Engineer: The target is the flagellar protein FliT from Propionivibrio sp.: MSLLEDYTSATELTHRMLEAARTQDWEELATVGSARDSLLVAPPETLPPMSARDSQQVARLIEEMLAFHDEIADHAGSWLEHTAKLLAAFDQSDSTASSMQASNPETK

The starting binder is a nanobody: QVQLQESGGGLVQAGGSLRLSCAVSGITFSTLTMYWYRQAPGKQRELVAIIFRTGTEHYADSAKGRFTISRDNTKNTVYLQMDNLKPEDTAVYYCNAFRRYSDYWGQGTQVTVSS

Computed backbone of the complex, before any changes:
Amino acid sequence: MSLLEDYTSATELTHRMLEAARTQDWEELATVGSARDSLLVAPPETLPPMSARDSQQVARLIEEMLAFHDEIADHAGSWLEHTAKLLAAFDQSDSTASSMQASNPETK
Amino acid sequence: QVQLQESGGGLVQAGGSLRLSCAVSGITFSTLTMYWYRQAPGKQRELVAIIFRTGTEHYADSAKGRFTISRDNTKNTVYLQMDNLKPEDTAVYYCNAFRRYSDYWGQGTQVTVSS
Repeated sequence: MSLLEDYTSATELTHRMLEAARTQDWEELATVGSARDSLLVAPPETLPPMSARDSQQVARLIEEMLAFHDEIADHAGSWLEHTAKLLAAFDQSDSTASSMQASNPETK
Repeated sequence: QVQLQESGGGLVQAGGSLRLSCAVSGITFSTLTMYWYRQAPGKQRELVAIIFRTGTEHYADSAKGRFTISRDNTKNTVYLQMDNLKPEDTAVYYCNAFRRYSDYWGQGTQVTVSS
């Protein structure tokens, strides 16, 4: 399989992940993310040979995925912060919010 | 105009098999990643399987080992072979194509698995 086609597919999946994050569909985000991760299993220190044109295309795809990832993280962070504020208003405690930041939204 | 049309759904006994088809027109099929989703009543739509334009396949955990996605670029068609069907597989099954600017959905085909 060519590296360019793998990165093209991964970028499409990352865009689908962003749409899921925008609509707070965290189950979809996780499922599509698993599919994307399986495409990018381990291009280690040895990369297949590529033309200069293909190398530039892959670089653009990586930049695009990084931009999608930043926006995905913003949506996930906003969701966690909102949930923590709601829990704090009920329970007068927000110690739980800081421990949950990295894994799942608190609601399923 | 892009059209996705599912077929092959129906009623089947538990342990049985069905093959779903999705015919695609109005877009270059060979460059698409194709998806199967399903939605049971009262539940959120969920991913079942993906087939990439390279032919690489990915399955949700609920589908692994029982379902097989495939594509035929000469017929512009994606398939979902479903074996060892269970009542919990009862849902409307949708084919989907997703691109940066467009999200295309079929109308769905009902699959009902009786015990």

Where does it sit?

Analyst: On a mostly helical surface. The binder's Tyr35, Tyr37, Asn96, Phe98 and Asp103 surround target Arg16, while its Phe52 lies against target Ser9, Leu13 and Leu39. Numbering is sequential along each chain, not by an antibody scheme. All structures and outcomes here are computed, not measured.

Engineer: Does swapping the binder's tyrosine 35 to leucine, isoleucine 50 to proline and phenylalanine 98 to tryptophan strengthen binding?

Analyst: No, predicted binding gets weaker. Originally, Tyr35 rests on target Leu13 and Arg16, Ile50 grazes Leu13 and Ala35, and Phe98 meets His15, Arg16 and Glu19. The variant has no reliable pose, and no single swap can be blamed.

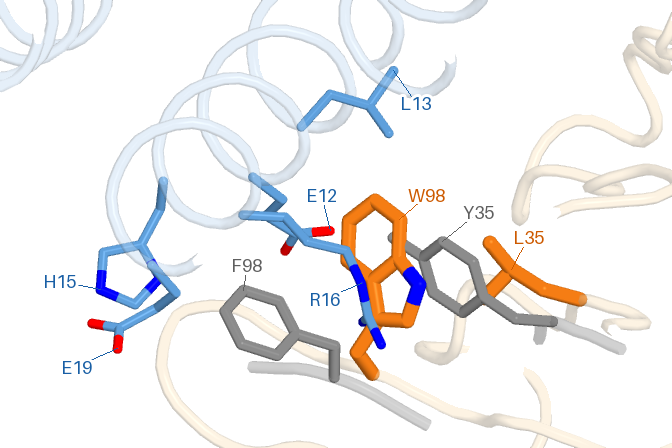
Phenylalanine 98 to tryptophan and tyrosine 35 to leucine near target Leu13, His15 and Arg16, with old side chains gray, new ones orange and target residues blue. The close-ups each come from a single predicted structure, whose polar contacts are dashed; only those that persist from model to model count as bonds in the text.

Engineer: Is phenylalanine 98 to tyrosine expected to keep, gain or lose binding?

Analyst: It is likely to gain binding. This CDR3 ring stays against target Arg16, trades contact with Glu19 for Glu12, and now hydrogen-bonds to His15. The added hydroxyl plausibly suits such polar surroundings. This becomes the working design.

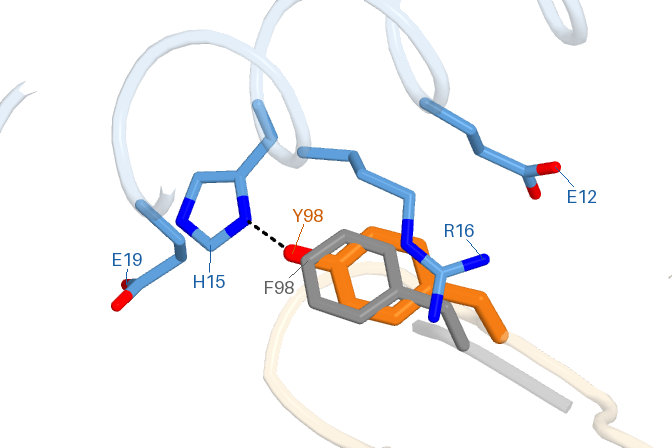
Phenylalanine 98 to tyrosine, with target Glu12, His15, Arg16 and Glu19.

Engineer: Assess whether tyrosine 35 to arginine, tyrosine 98 to phenylalanine and arginine 99 to tyrosine together damage binding.

Analyst: They do; predicted binding suffers badly, and no dependable pose emerges. Arg99 only brushed target Glu12, but the variant also gives up the hydroxyl at 98 and puts a positive charge where Tyr35 met target Arg16. Either could contribute.

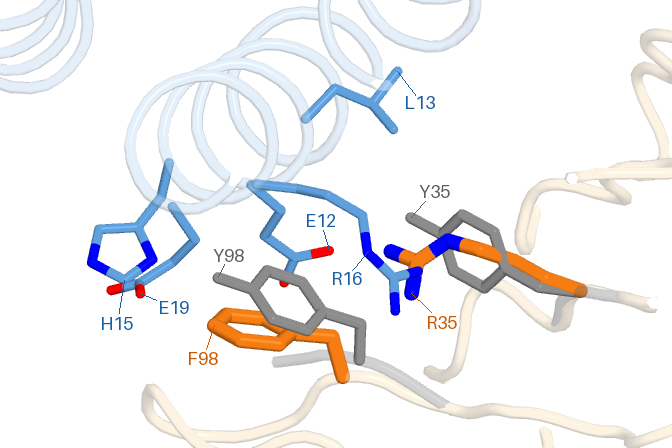
Tyrosine 98 to phenylalanine and tyrosine 35 to arginine, laid onto the earlier pose near target Leu13, His15 and Arg16.

Engineer: Indicate whether threonine 54 to glutamate raises, lowers or preserves binding.

Analyst: It lowers predicted binding sharply. Thr54, in CDR2, lightly touches target Glu5 and Asp6. The variant cannot be placed with confidence, but repulsion between the new carboxylate and that acidic pair is a reasonable inference.

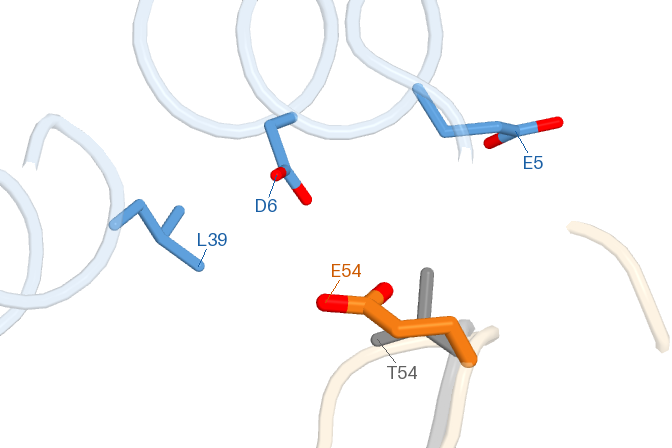
Threonine 54 to glutamate, laid onto the earlier pose beside target Glu5, Asp6 and Leu39.

Engineer: Should I expect phenylalanine 52 to lysine to leave binding intact, or change it?

Analyst: Expect a large change for the worse. The CDR2 ring covers target Ser9, Leu13 and Leu39, whereas lysine yields no settled pose. Burying a charge against two leucines is probably costly.

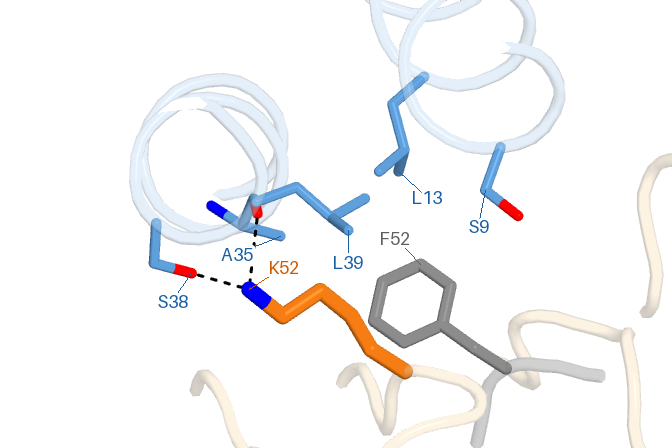
Phenylalanine 52 to lysine, with target Ser9, Leu13 and Leu39.

Engineer: Is the effect of asparagine 96 to lysine on affinity positive, negative or null?

Analyst: Strongly negative, as modelled. Asn96 in CDR3 hydrogen-bonds to target Arg16. Lysine's side chain cannot accept that bond and brings a like charge, which may explain why no convincing complex is predicted.

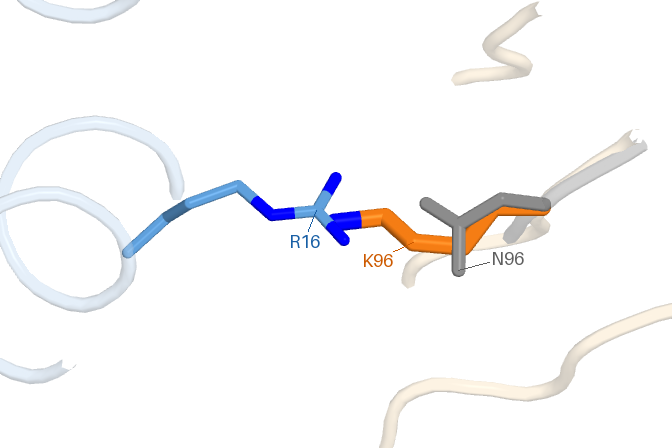
Asparagine 96 to lysine, laid onto the earlier pose beside target Arg16.

Engineer: Does arginine 53 to glycine strengthen binding?

Analyst: No, predicted binding stays about the same. Arg53 in CDR2 leans on target Glu5 and forms a salt bridge with Glu12, while glycine makes no lasting contact. The contacts don't explain why that loss is tolerated. The working design keeps arginine.

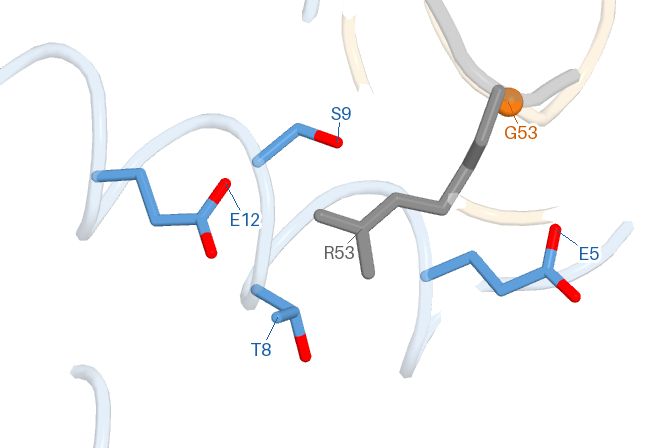
Arginine 53 to glycine, with target Glu5, Thr8, Ser9 and Glu12.

Engineer: Would phenylalanine 52 to tryptophan keep, gain or lose binding?

Analyst: It is likely to lose a great deal. The fit against target Ser9, Leu13 and Leu39 gives way to an uncertain pose. Tryptophan is also hydrophobic, so its greater bulk may be the trouble.

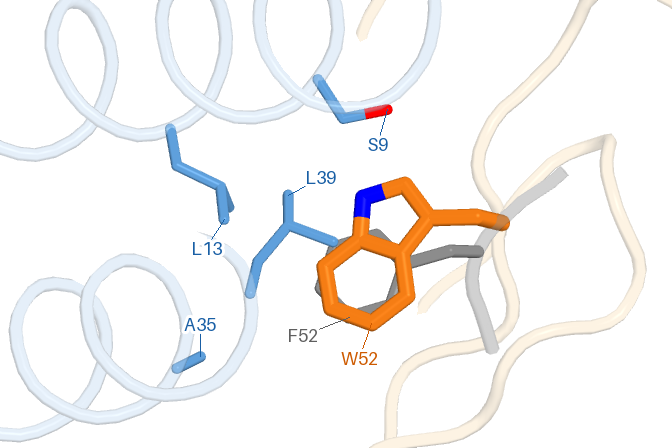
Phenylalanine 52 to tryptophan, with target Ser9, Leu13, Ala35 and Leu39.

Engineer: Assess whether tyrosine 35 to isoleucine, isoleucine 50 to threonine and aspartate 103 to leucine damage binding.

Analyst: They do; computed binding suffers severely, with no trustworthy pose. Ile50 only skimmed target Ala35, but Tyr35's ring and Asp103's salt bridge both engaged target Arg16. Removing two of its partners could be the cause, though the swaps aren't separated.

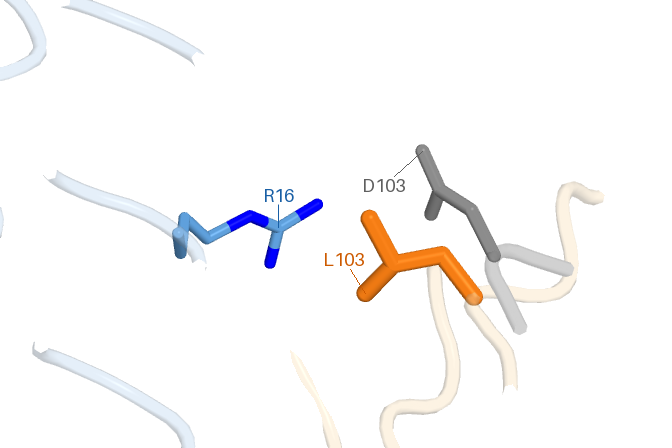
Aspartate 103 to leucine, laid onto the earlier pose beside target Arg16.

Engineer: Does tyrosine 35 to glutamate, alone, raise, lower or preserve binding?

Analyst: It lowers predicted binding greatly, leaving the pose unresolved. Glutamate could in principle pair with target Arg16, but it probably cannot replace the broad surface this CDR1 ring lays against that arginine and Leu13.

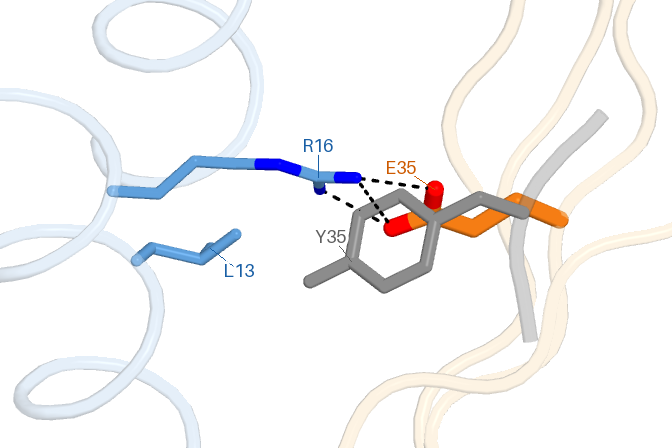
Tyrosine 35 to glutamate, with target Leu13 and Arg16.

Engineer: Should tyrosine 35 to glutamine leave binding intact, or change it?

Analyst: The prediction changes much for the worse, again without a reliable pose. Glutamine is neutral, so losing the ring against target Leu13 and Arg16 explains these two variants better than charge does.

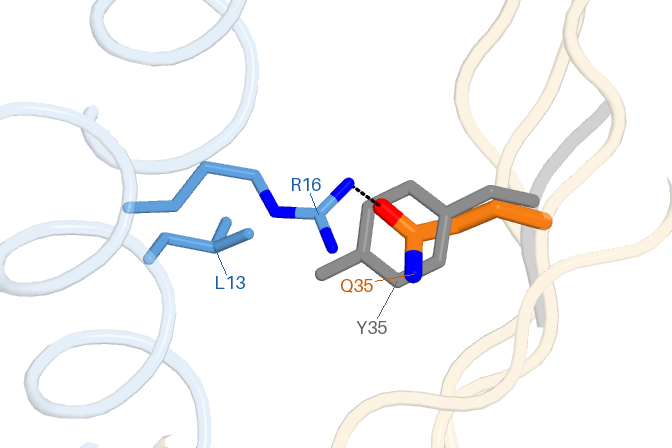
Tyrosine 35 to glutamine, with target Leu13 and Arg16.

Engineer: Is the effect of tyrosine 35 to phenylalanine positive, negative or null?

Analyst: About null for predicted affinity. Phenylalanine sits against target Leu13 and Arg16 just as tyrosine does, suggesting that the ring matters and the hydroxyl is dispensable. The working design retains tyrosine.

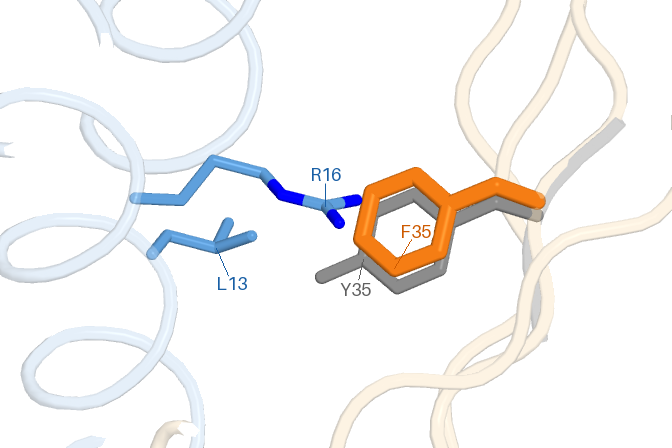
Tyrosine 35 to phenylalanine, with target Leu13 and Arg16.

Engineer: Does histidine 58 to tyrosine strengthen binding?

Analyst: Yes, it strengthens predicted binding. Both rings at this CDR2 position lie on target Ser34 and Ala35, and elsewhere the binder's Tyr101 loses contact with target His15. The larger ring may cover the helix better, but the contacts don't establish why it helps. Tyr58 joins Tyr98 in the working design.

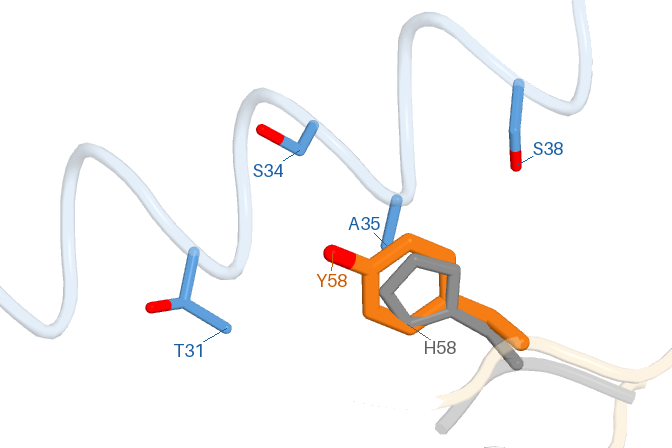
Histidine 58 to tyrosine, with target Thr31, Ser34, Ala35 and Ser38.

Engineer: Would threonine 33 to serine, tyrosine 98 to arginine and arginine 99 to lysine keep, gain or lose binding?

Analyst: That variant is likely to lose binding. Ser33 grazes target Ser9 and Glu12, where threonine had no steady contact, and Lys99 brushes Glu12 as arginine did. Arg98 keeps the hydrogen bond to target His15, meets Glu12 and forms a salt bridge with Glu19, but sets a positive charge beside Arg16. The binder's Arg100 slips off target His15, while its Tyr101 gains His15, Glu64 and Phe68. Repulsion may outweigh these additions, although no swap is isolated.

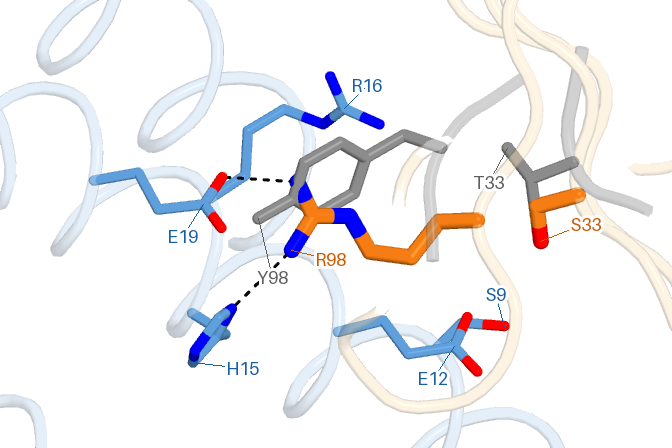
Tyrosine 98 to arginine and threonine 33 to serine, with target Ser9, Glu12, His15, Arg16 and Glu19.

Engineer: Assess whether tyrosine 98 to aspartate damages binding.

Analyst: It doesn't; predicted binding is stable. Aspartate gives up the hydrogen bond to target His15 for a salt bridge with Arg16, but sits near the like-charged Glu12. The binder's Thr33 and Tyr35 gain hydrogen bonds to target Glu12 and Arg16 respectively, while its Tyr37 stops packing against Arg16 and its Arg100 leaves His15 and Glu64. Gains and losses seem to cancel, and Tyr98 stays.

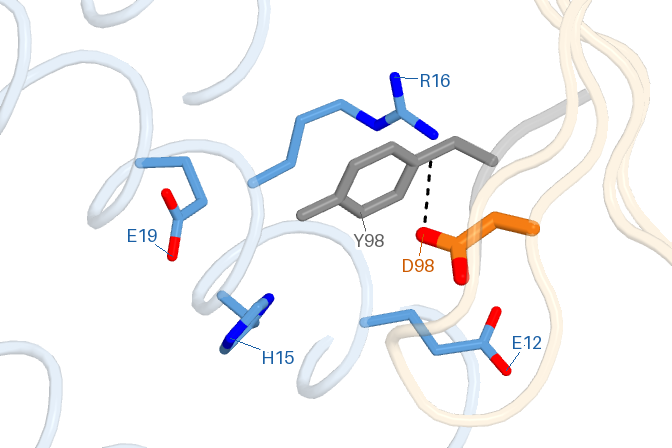
Tyrosine 98 to aspartate, with target Glu12, His15, Arg16 and Glu19.

Engineer: Indicate whether phenylalanine 52 to leucine, tyrosine 98 to leucine and arginine 100 to alanine raise, lower or preserve binding.

Analyst: Together they raise predicted binding. Leu52 keeps only target Leu39 among the old ring's partners. Leu98 rests on target Glu12 and His15, giving up the hydrogen bond and the Arg16 contact. Ala100 just reaches Glu12, losing His15 and the Glu64 salt bridge.

The pose also shifts. The binder's Leu47 gains target Glu28 and its Ile50 settles on Thr31 and Val32, while its Tyr37 and Thr54 lose packing against Arg16 and Glu5 respectively. Smaller side chains may allow a better seating, but the credit belongs to the set, and all three carry forward.

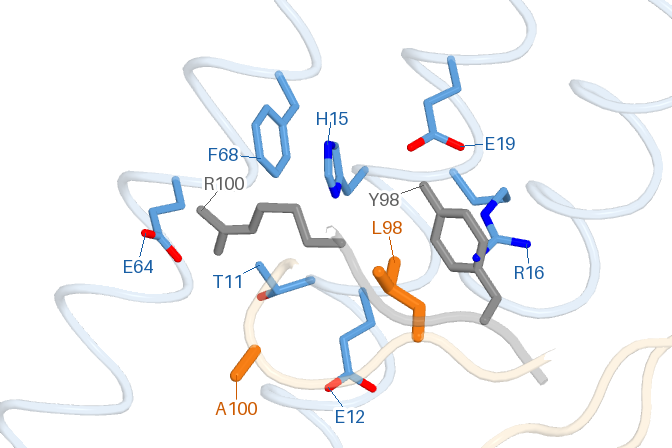
Tyrosine 98 to leucine and arginine 100 to alanine, with target Glu12, His15, Arg16 and Glu64.

Engineer: Which design is best overall?

Analyst: That last variant: QVQLQESGGGLVQAGGSLRLSCAVSGITFSTLTMYWYRQAPGKQRELVAIILRTGTEYYADSAKGRFTISRDNTKNTVYLQMDNLKPEDTAVYYCNALRAYSDYWGQGTQVTVSS

It differs from the start by Leu52, Tyr58, Leu98 and Ala100. Its predicted binding is far better, and its interface is modelled with confidence.

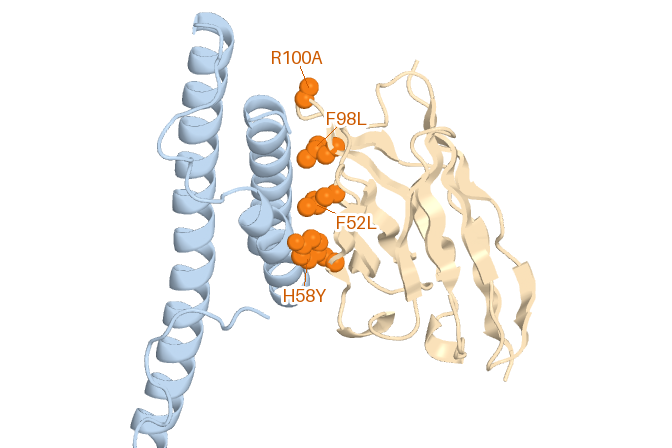
The whole final complex, target pale blue and binder pale orange, with side chains that differ from the start as orange spheres.

Engineer: What does this target want from a binder?

Analyst: The predictions favor surrounding target Arg16 with an aromatic ring at binder position 35, hydrogen-bond partners at 37 and 96, and an aspartate at 103. Along the target stretch from Glu28 to Leu39, they favor packing by the binder's Leu47, Ile50 and Tyr58, the last also hydrogen-bonding to Ser38 in the final model, with phenylalanine or leucine at 52.

Position 98 is more permissive, accepting tyrosine, aspartate or, with its companion swaps, leucine. In the final model, the binder's Arg53 and Arg99 pair with target Asp6 and Glu12, and its Tyr101 meets His15, Glu64 and Phe68, though a salt bridge need not mean stronger predicted binding.

The predictions disfavor losing the ring at 35, lysine or tryptophan at 52, glutamate at 54 beside the target's acidic pair, and positive charge next to target Arg16.